# Side-chain replacements in a minibinder against CheW

A tyrosine on a strand of the chemotaxis protein CheW, from Bacillota, stood out in this site, offering both an aromatic face and a hydroxyl among isoleucines and charged residues. All structures and binding effects described here were computed, and experiments might show otherwise.

Target sequence: MKSVLHLLTALRAVSQETGKARVVMEQTDQQFIVIELGGEEYALPISGIYEIIKMQKITEVPNSRFFMEGVTNLRGKIVPIISLRRRFGMEEAAAGRSTRIVVVNHDDEIVGMVVDCVQQVIQLDSIEEPGESAAGIDSRYFSGIGYFGEAFVTLLNIGSILR

Starting minibinder, 91 residues: GLKYKVYVNVLENNDSSDKEPPVQEVTAEEKDGILYINIKKSVFEKAKATSEEVTVIVFIHIYDEDGNEVGMESAAAKVPTIDIEIELPLN

Here is the predicted structure of the unmutated complex.
Amino acid sequence: MKSVLHLLTALRAVSQETGKARVVMEQTDQQFIVIELGGEEYALPISGIYEIIKMQKITEVPNSRFFMEGVTNLRGKIVPIISLRRRFGMEEAAAGRSTRIVVVNHDDEIVGMVVDCVQQVIQLDSIEEPGESAAGIDSRYFSGIGYFGEAFVTLLNIGSILR
Amino acid sequence: GLKYKVYVNVLENNDSSDKEPPVQEVTAEEKDGILYINIKKSVFEKAKATSEEVTVIVFIHIYDEDGNEVGMESAAAKVPTIDIEIELPLN
Repeated sequence: MKSVLHLLTALRAVSQETGKARVVMEQTDQQFIVIELGGEEYALPISGIYEIIKMQKITEVPNSRFFMEGVTNLRGKIVPIISLRRRFGMEEAAAGRSTRIVVVNHDDEIVGMVVDCVQQVIQLDSIEEPGESAAGIDSRYFSGIGYFGEAFVTLLNIGSILR
Repeated sequence: GLKYKVYVNVLENNDSSDKEPPVQEVTAEEKDGILYINIKKSVFEKAKATSEEVTVIVFIHIYDEDGNEVGMESAAAKVPTIDIEIELPLN
């Protein structure tokens, strides 16, 4: 079941006859991107995202940590790429057509995270402390439960994931 | 002053997405504290968008006079798949 999403948008049409629209963007509440991993949905703040790219060639790095896929070249920057599935102790899955690399900027370091899918952008009504971990995933990787409308989503703790 | 490079992703919310939403550079110009971001209809065509309305995620990369990246901002908006001008106040 897809989550109910609350999208932030401000749209003002300039003229329908020209096929052009003017949009004024309000920089108000924090936006989150919903990703899918292992059949479950998680979210992270959009403000920490550097880019979202398709899977591309990843060069393995010898003697790297178990959750590291390797490195890739993003417009001349060498970006380390990690597997969130491995970080969370999930089973490996082959990359599919929906597989994405979410490149985050955390503490002035850019790191890519492989996710099964990028779903939507939402705004949260409230955030609560995370509950007990389900499915054996270490709860330190979560920063909370985000609520929007009548839906909720688990929030990722990027700092803990990258540590 | 500062220089701005703006990239966008087109995001369609469906389960069978096999679209190729490449990160695309778009034109942007700052004037009087507002960044004007121009997204041509061709951006949505290259992303193979099928909906009349999509979410664009805007990635703003900020460079100093020497070409060093000194900042980044990200935001999203739901827009129709036609020529779009986004006005983004800089504060």

At the start, binder Phe59, His61, Glu69 and Met72 gathered around that tyrosine, target Tyr50. The binder's last strand paired with the target backbone from Ala21 to Met25.

## His61Met/Glu85Leu

Binder His61 lay against target Tyr50 and hydrogen-bonded to it, while binder Glu85 made backbone hydrogen bonds with target Ala21 and Val23. With both replaced, the variant ranked far worse than the starting design, which remained the current lead. No reliable binding arrangement emerged, so new contacts could not be read. Methionine cannot reproduce histidine's hydrogen bonding, a plausible cause, but neither replacement was tested alone.

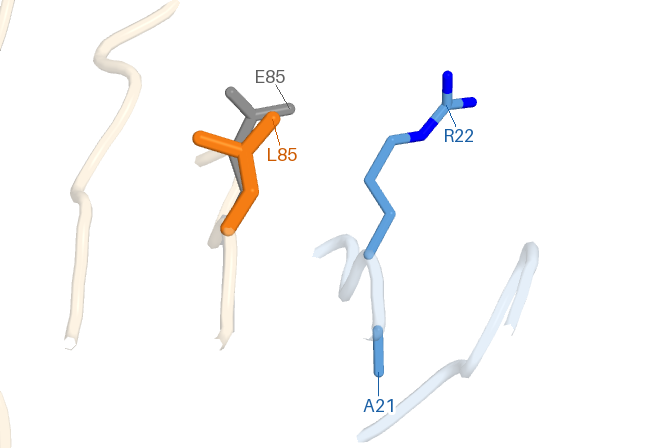
Glu85Leu beside target Ala21 and Arg22, with the old side chain gray, the new one orange and target residues blue. The close-ups each come from a single predicted structure, whose polar contacts are dashed; a bond that most other predictions lack is treated as absent in the text.

## Glu69Val/Leu88His

Binder Glu69 touched and hydrogen-bonded to target Tyr50 and formed a salt bridge with target Lys77; binder Leu88 rested on target Met25. The pair was predicted to be severely damaging. Val69 only grazed Tyr50, His88 found no steady partner, and the binder shifted, losing contacts at its Leu11 and Ala75. Removing a charged anchor and making a hydrophobic contact polar could each have contributed.

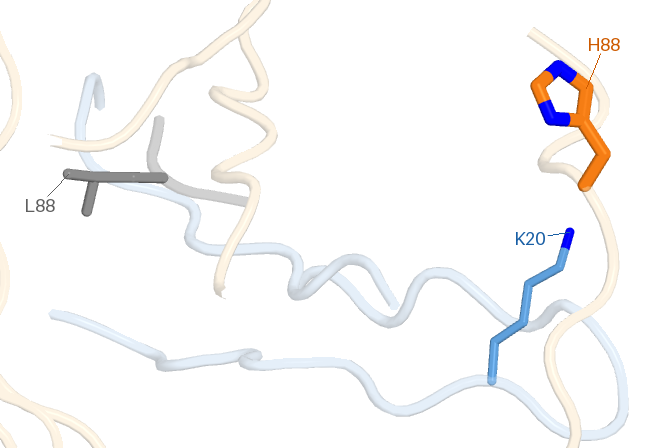
Leu88His with target Lys20, the old binder superimposed on the new pose.

## Ser16Leu/Val23Pro

Of these binder loop residues, Ser16 had no consistent contact and Val23 leaned on target Glu51. The variant came out ahead in the prediction and became the current lead. Pro23 kept Glu51 and added target Ile53, while Leu16 brushed target Arg100, Val118 and Gln119; binder Leu11 lost Val118. Proline may have steadied the loop and leucine may have added nonpolar surface, but their contributions could not be separated.

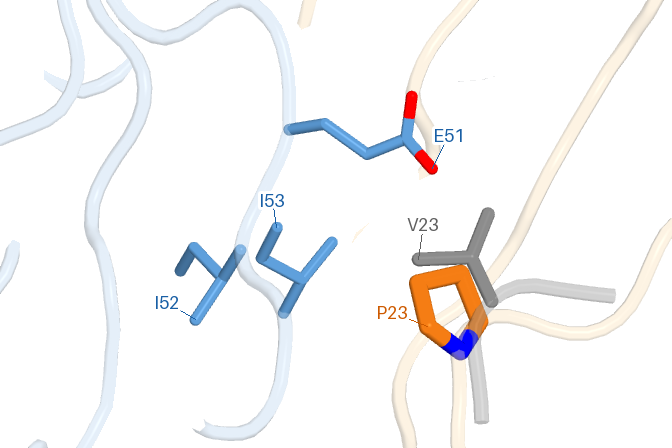
Val23Pro with target Glu51, Ile52 and Ile53.

## Glu53Met

Glu53, on the binder's fourth strand, made no lasting contact with CheW. Predicted affinity hardly moved with methionine, and the replacement was not kept. Met53 likewise stayed clear of the target, which probably explained the indifference, although a hydrogen bond appeared between binder Glu73 and target Ser3.

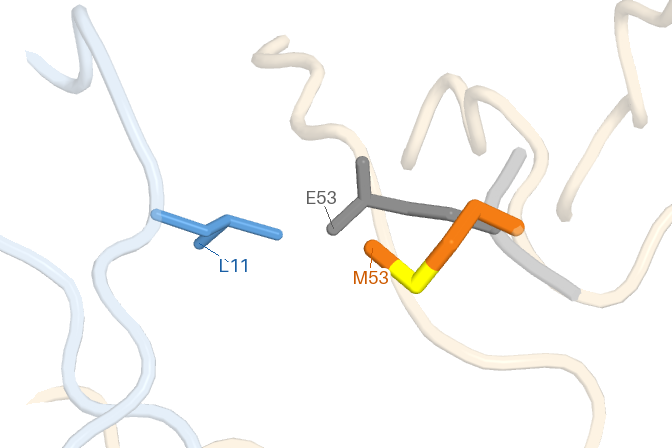
Glu53Met shown with target Leu11.

## Ala75Phe

In the current lead, Ala75 on the binder's fifth strand touched target Leu7. Predicted affinity increased with phenylalanine, which was carried forward. The ring settled against target Met25, while binder Ile57 lost contact with target Ile46. A larger side chain probably covered the flexible, nonpolar methionine better than a methyl group could.

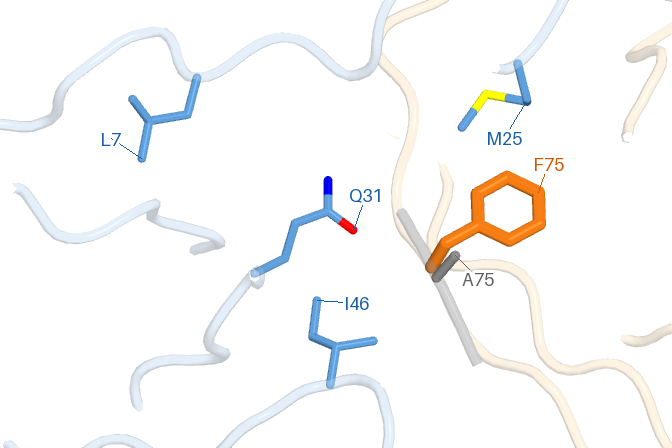
Ala75Phe among target Leu7, Met25, Gln31 and Ile46.

## His61Trp/Ala77Asn

Binder His61 sat against target Tyr50, hydrogen-bonding to both its backbone and its side chain, and binder Ala77 just reached target Met25. This variant fell far behind in the prediction. The binder adopted a different pose, with Trp61 hydrogen-bonded to target His6 and touching target Glu51 and Arg75, and Asn77 without a steady partner. The indole may have been too bulky for the place beside Tyr50, though a role for Asn77 could not be excluded.

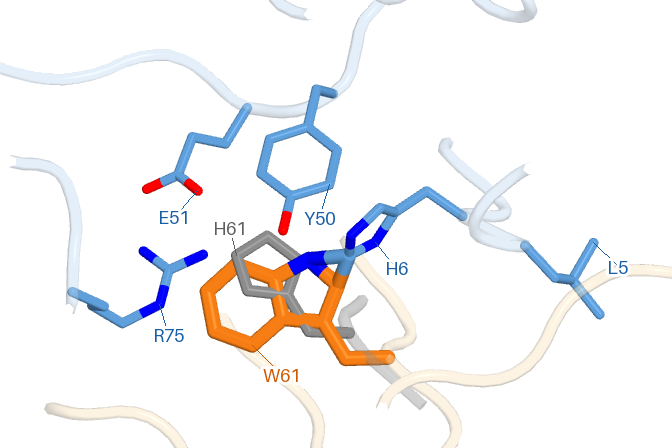
His61Trp with target Leu5, His6, Tyr50, Glu51 and Arg75.

## Asn14Gly

Asn14, in a binder loop, lay against target Gln120. Removing its side chain was predicted to be tolerated, and the current lead stood. Gly14 made only faint contact with target Val118, Gln119 and Gln120, and binder Phe75 picked up target Leu8. The asparagine's packing apparently contributed little.

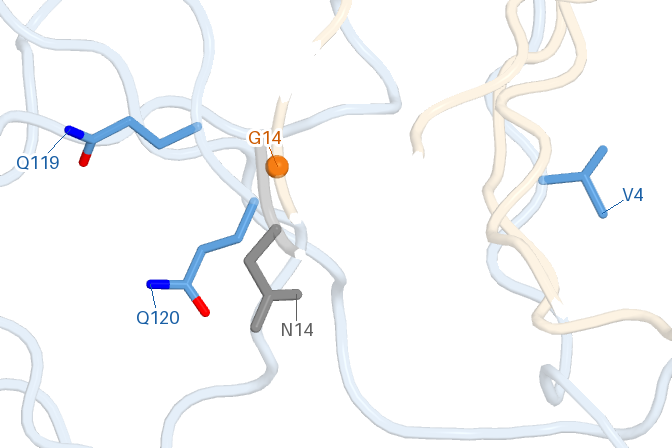
Asn14Gly with target Val4, Gln119 and Gln120.

## Ser17Tyr

Binder Ser17 hydrogen-bonded through its loop backbone to target Arg100. The tyrosine variant ranked about level with the current lead and was set aside. Tyr17 preserved that bond and touched target Ser98, and the backbone of binder Leu16 also bonded to Arg100. A backbone bond needs no particular side chain, but the contacts did not explain why the additions brought nothing.

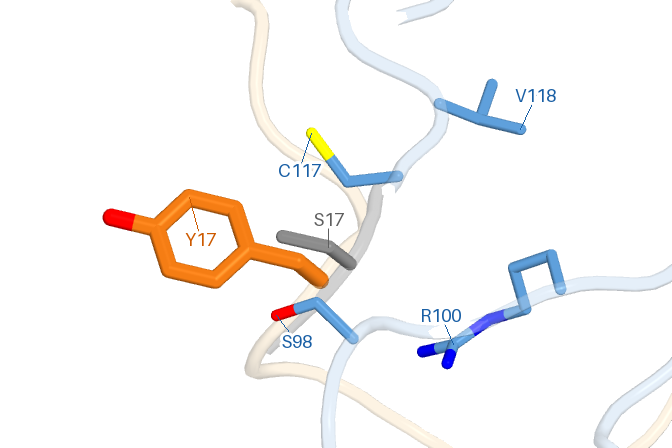
Ser17Tyr with target Ser98, Arg100, Cys117 and Val118.

## Phe59Val/Pro80Phe

Phe59, on the binder's fourth strand, spanned target Ile49, Tyr50, Glu51 and Ile52, whereas binder Pro80 only skimmed target Ala21. Predicted affinity decreased sharply. Val59 reached Tyr50 alone, and Phe80 held no steady contact. Hydrogen bonds from binder Tyr7 to target Arg75 and from binder His61 to Tyr50 disappeared, and gains at binder Asn9, Thr55 and Ser74 did not compensate. Losing the broad ring was the likelier cause, though removing proline may also have mattered.

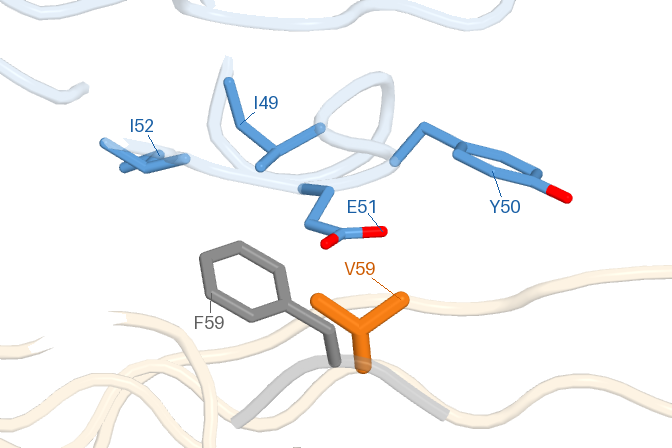
Phe59Val with target Ile49, Tyr50, Glu51 and Ile52.

## Lys78Ile

Lys78, on the binder's fifth strand, made glancing contact with target Leu11. Isoleucine left the ranking essentially unchanged and was not adopted. It lightly touched target Leu8 and Thr9, apparently trading one marginal interaction for another.

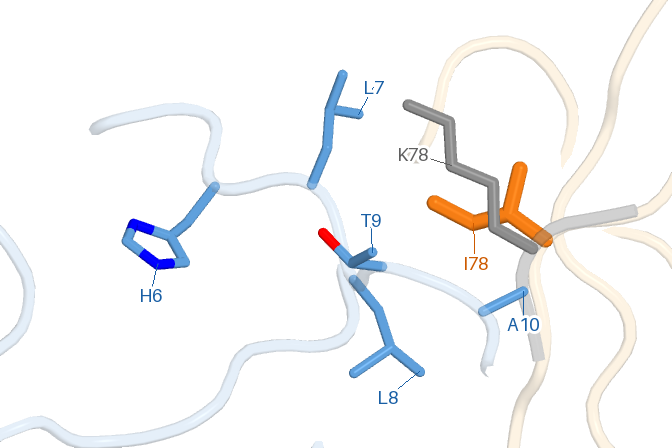
Lys78Ile with target His6 through Ala10.

## Pro22Gly

Pro22, in the binder loop, scarcely reached target Lys54. The glycine variant ranked better and took over as the current lead. Gly22 was just as loosely associated with Lys54, but binder Pro23 now met target Ile52, and binder Asn9 regained its hydrogen bond to that residue's backbone. The benefit seemed indirect: glycine's backbone freedom may have let nearby residues settle onto the target strand.

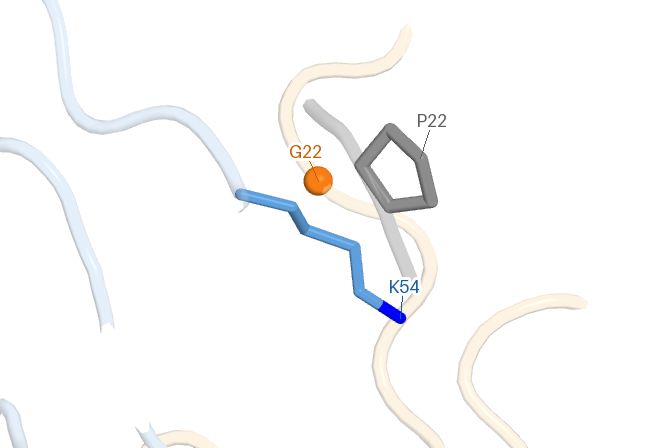
Pro22Gly beside target Lys54.

## Ala76Gln

Ala76, on the binder's fifth strand, hydrogen-bonded through its backbone to target Gln31 and sat against target Val121. Glutamine came out behind in the prediction. It retained both interactions and added packing with Gln31, but binder Ser74 switched its hydrogen bond from the backbone of target Ile49 to that of Ile46. Binder Leu16 and Ile62 also lost packing with target Arg100 and Leu5, respectively. The longer side chain probably crowded a close-fitting spot.

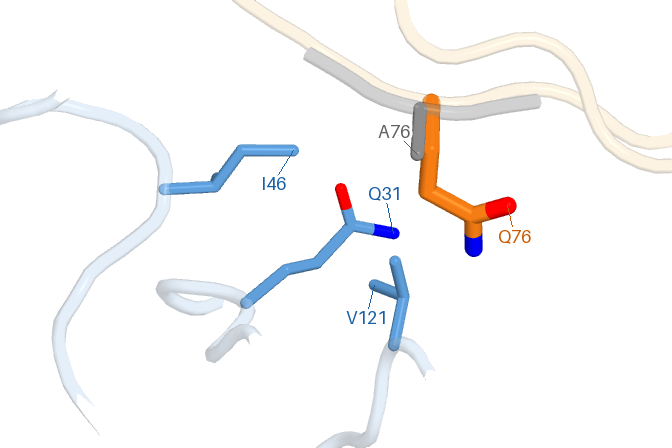
Ala76Gln with target Gln31, Ile46 and Val121.

## Asn9Gln/Glu85Asp

Binder Asn9 hydrogen-bonded to the backbone of target Ile52, and binder Glu85 paired backbone to backbone with target Ala21 and Val23. Lengthening the first and shortening the second gave a variant that ranked worse. Those bonds survived, Gln9 added packing with Ile52, and Asp85 formed a salt bridge with target Lys20. However, binder Pro23 lost target Ile52 and Ile53, and binder Glu20 lost its salt bridge with target Arg100. The longer amide may have displaced the loop, although neither replacement was isolated.

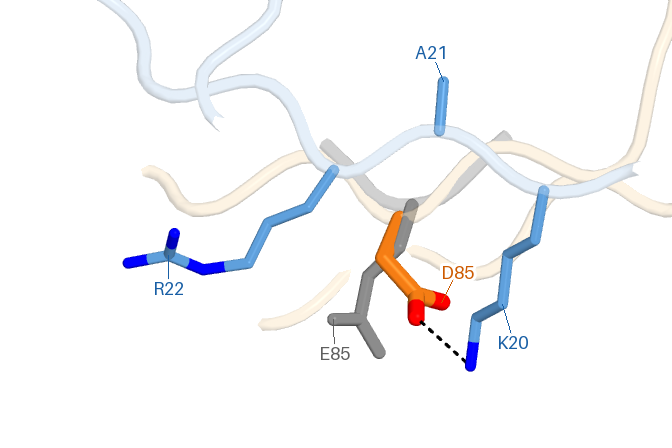
Glu85Asp with target Lys20, Ala21 and Arg22.

## Ile84Val

Ile84, on the binder's last strand, lay at the fringe of target Ala21 and Val23. Valine was predicted to be neutral, so isoleucine stayed. The same light contacts persisted, and binder Pro80 closed up on Ala21, suggesting that the missing methyl group had done little at the interface.

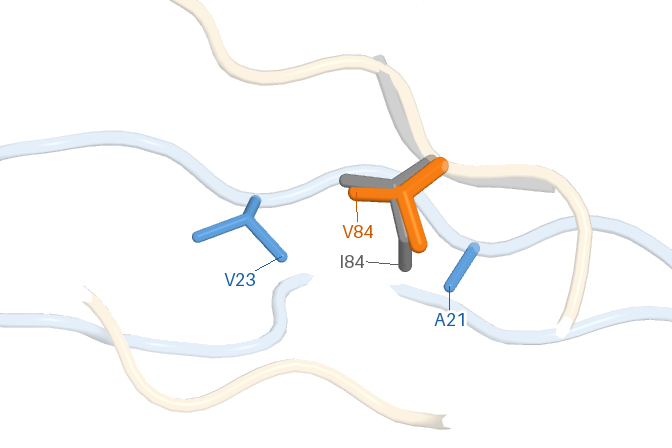
Ile84Val beside target Ala21 and Val23.

## Asn14Asp/Phe75Arg

Binder Asn14 rested on target Gln120, and binder Phe75 on target Met25. Charging both positions made no clear difference to predicted affinity, and neither replacement was retained. Each new residue kept its predecessor's partner. Binder Asn38 and Val79 gained contacts, while binder Glu20, Ile62 and Glu73 lost some. Arginine's long aliphatic stem may have stood in for the ring, suggesting that reach mattered more there than aromaticity.

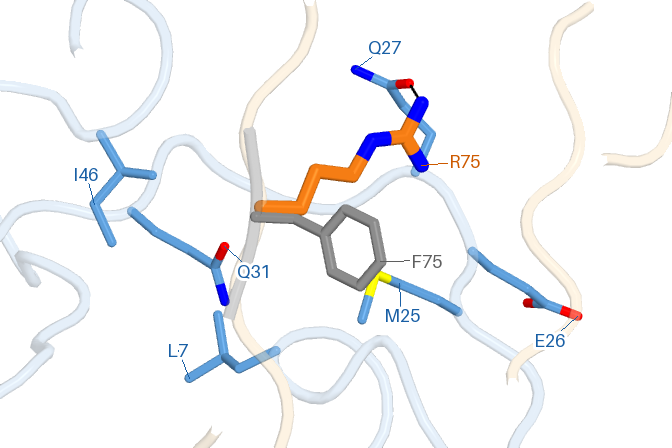
Phe75Arg with target Leu7, Met25, Glu26, Gln27, Gln31 and Ile46.

## Pro89Val

Pro89, on the binder's last strand, brushed target Leu8 and Met25. The valine variant came out even in the prediction and did not displace the current lead. Val89 grazed target Leu7 and Leu8, and binder Met72 reached target Met1. The position seemed too peripheral for this exchange to matter.

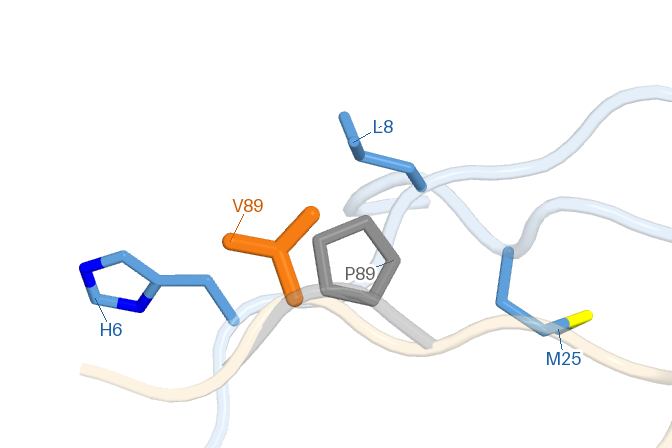
Pro89Val with target His6, Leu8 and Met25.

## Ser16Leu/Pro22Gly/Val23Pro/Ala75Phe

The best design overall carried these four replacements. It ranked far better than the start, and its interface was predicted with confidence.

Final sequence: GLKYKVYVNVLENNDLSDKEPGPQEVTAEEKDGILYINIKKSVFEKAKATSEEVTVIVFIHIYDEDGNEVGMESFAAKVPTIDIEIELPLN

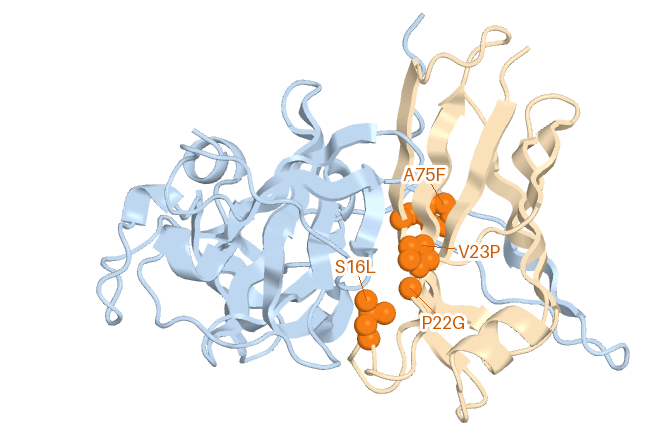
The whole final complex, with CheW pale blue, the binder pale orange and the side chains that differ from the start as orange spheres.

## What the predictions favored against CheW

The predictions favored a close fit around target Tyr50: a broad aromatic ring at binder position 59, a compact hydrogen-bonding histidine at 61, and a glutamate at 69 that also reached target Lys77. Every variant that altered one of these ranked far worse, although each carried a second replacement.

Along target Ala21 to Met25, the favored design paired backbones through binder positions 83, 85 and 87. It covered Met25 with binder Ile86, Leu88 and a large side chain at 75, while staying small at 76. In the binder loop, Leu16 and Pro23 were favored as a pair, as was a flexible Gly22, with binder Asn9 bonding to the backbone of target Ile52.

Replacements at binder positions 14, 17, 53, 78, 84 and 89 changed little. The predictions argued against shrinking position 59, enlarging 61 or 76, stripping the charge from 69 or making 88 polar, and against new contacts gained at the cost of the loop's fit on target Ile52 and Ile53.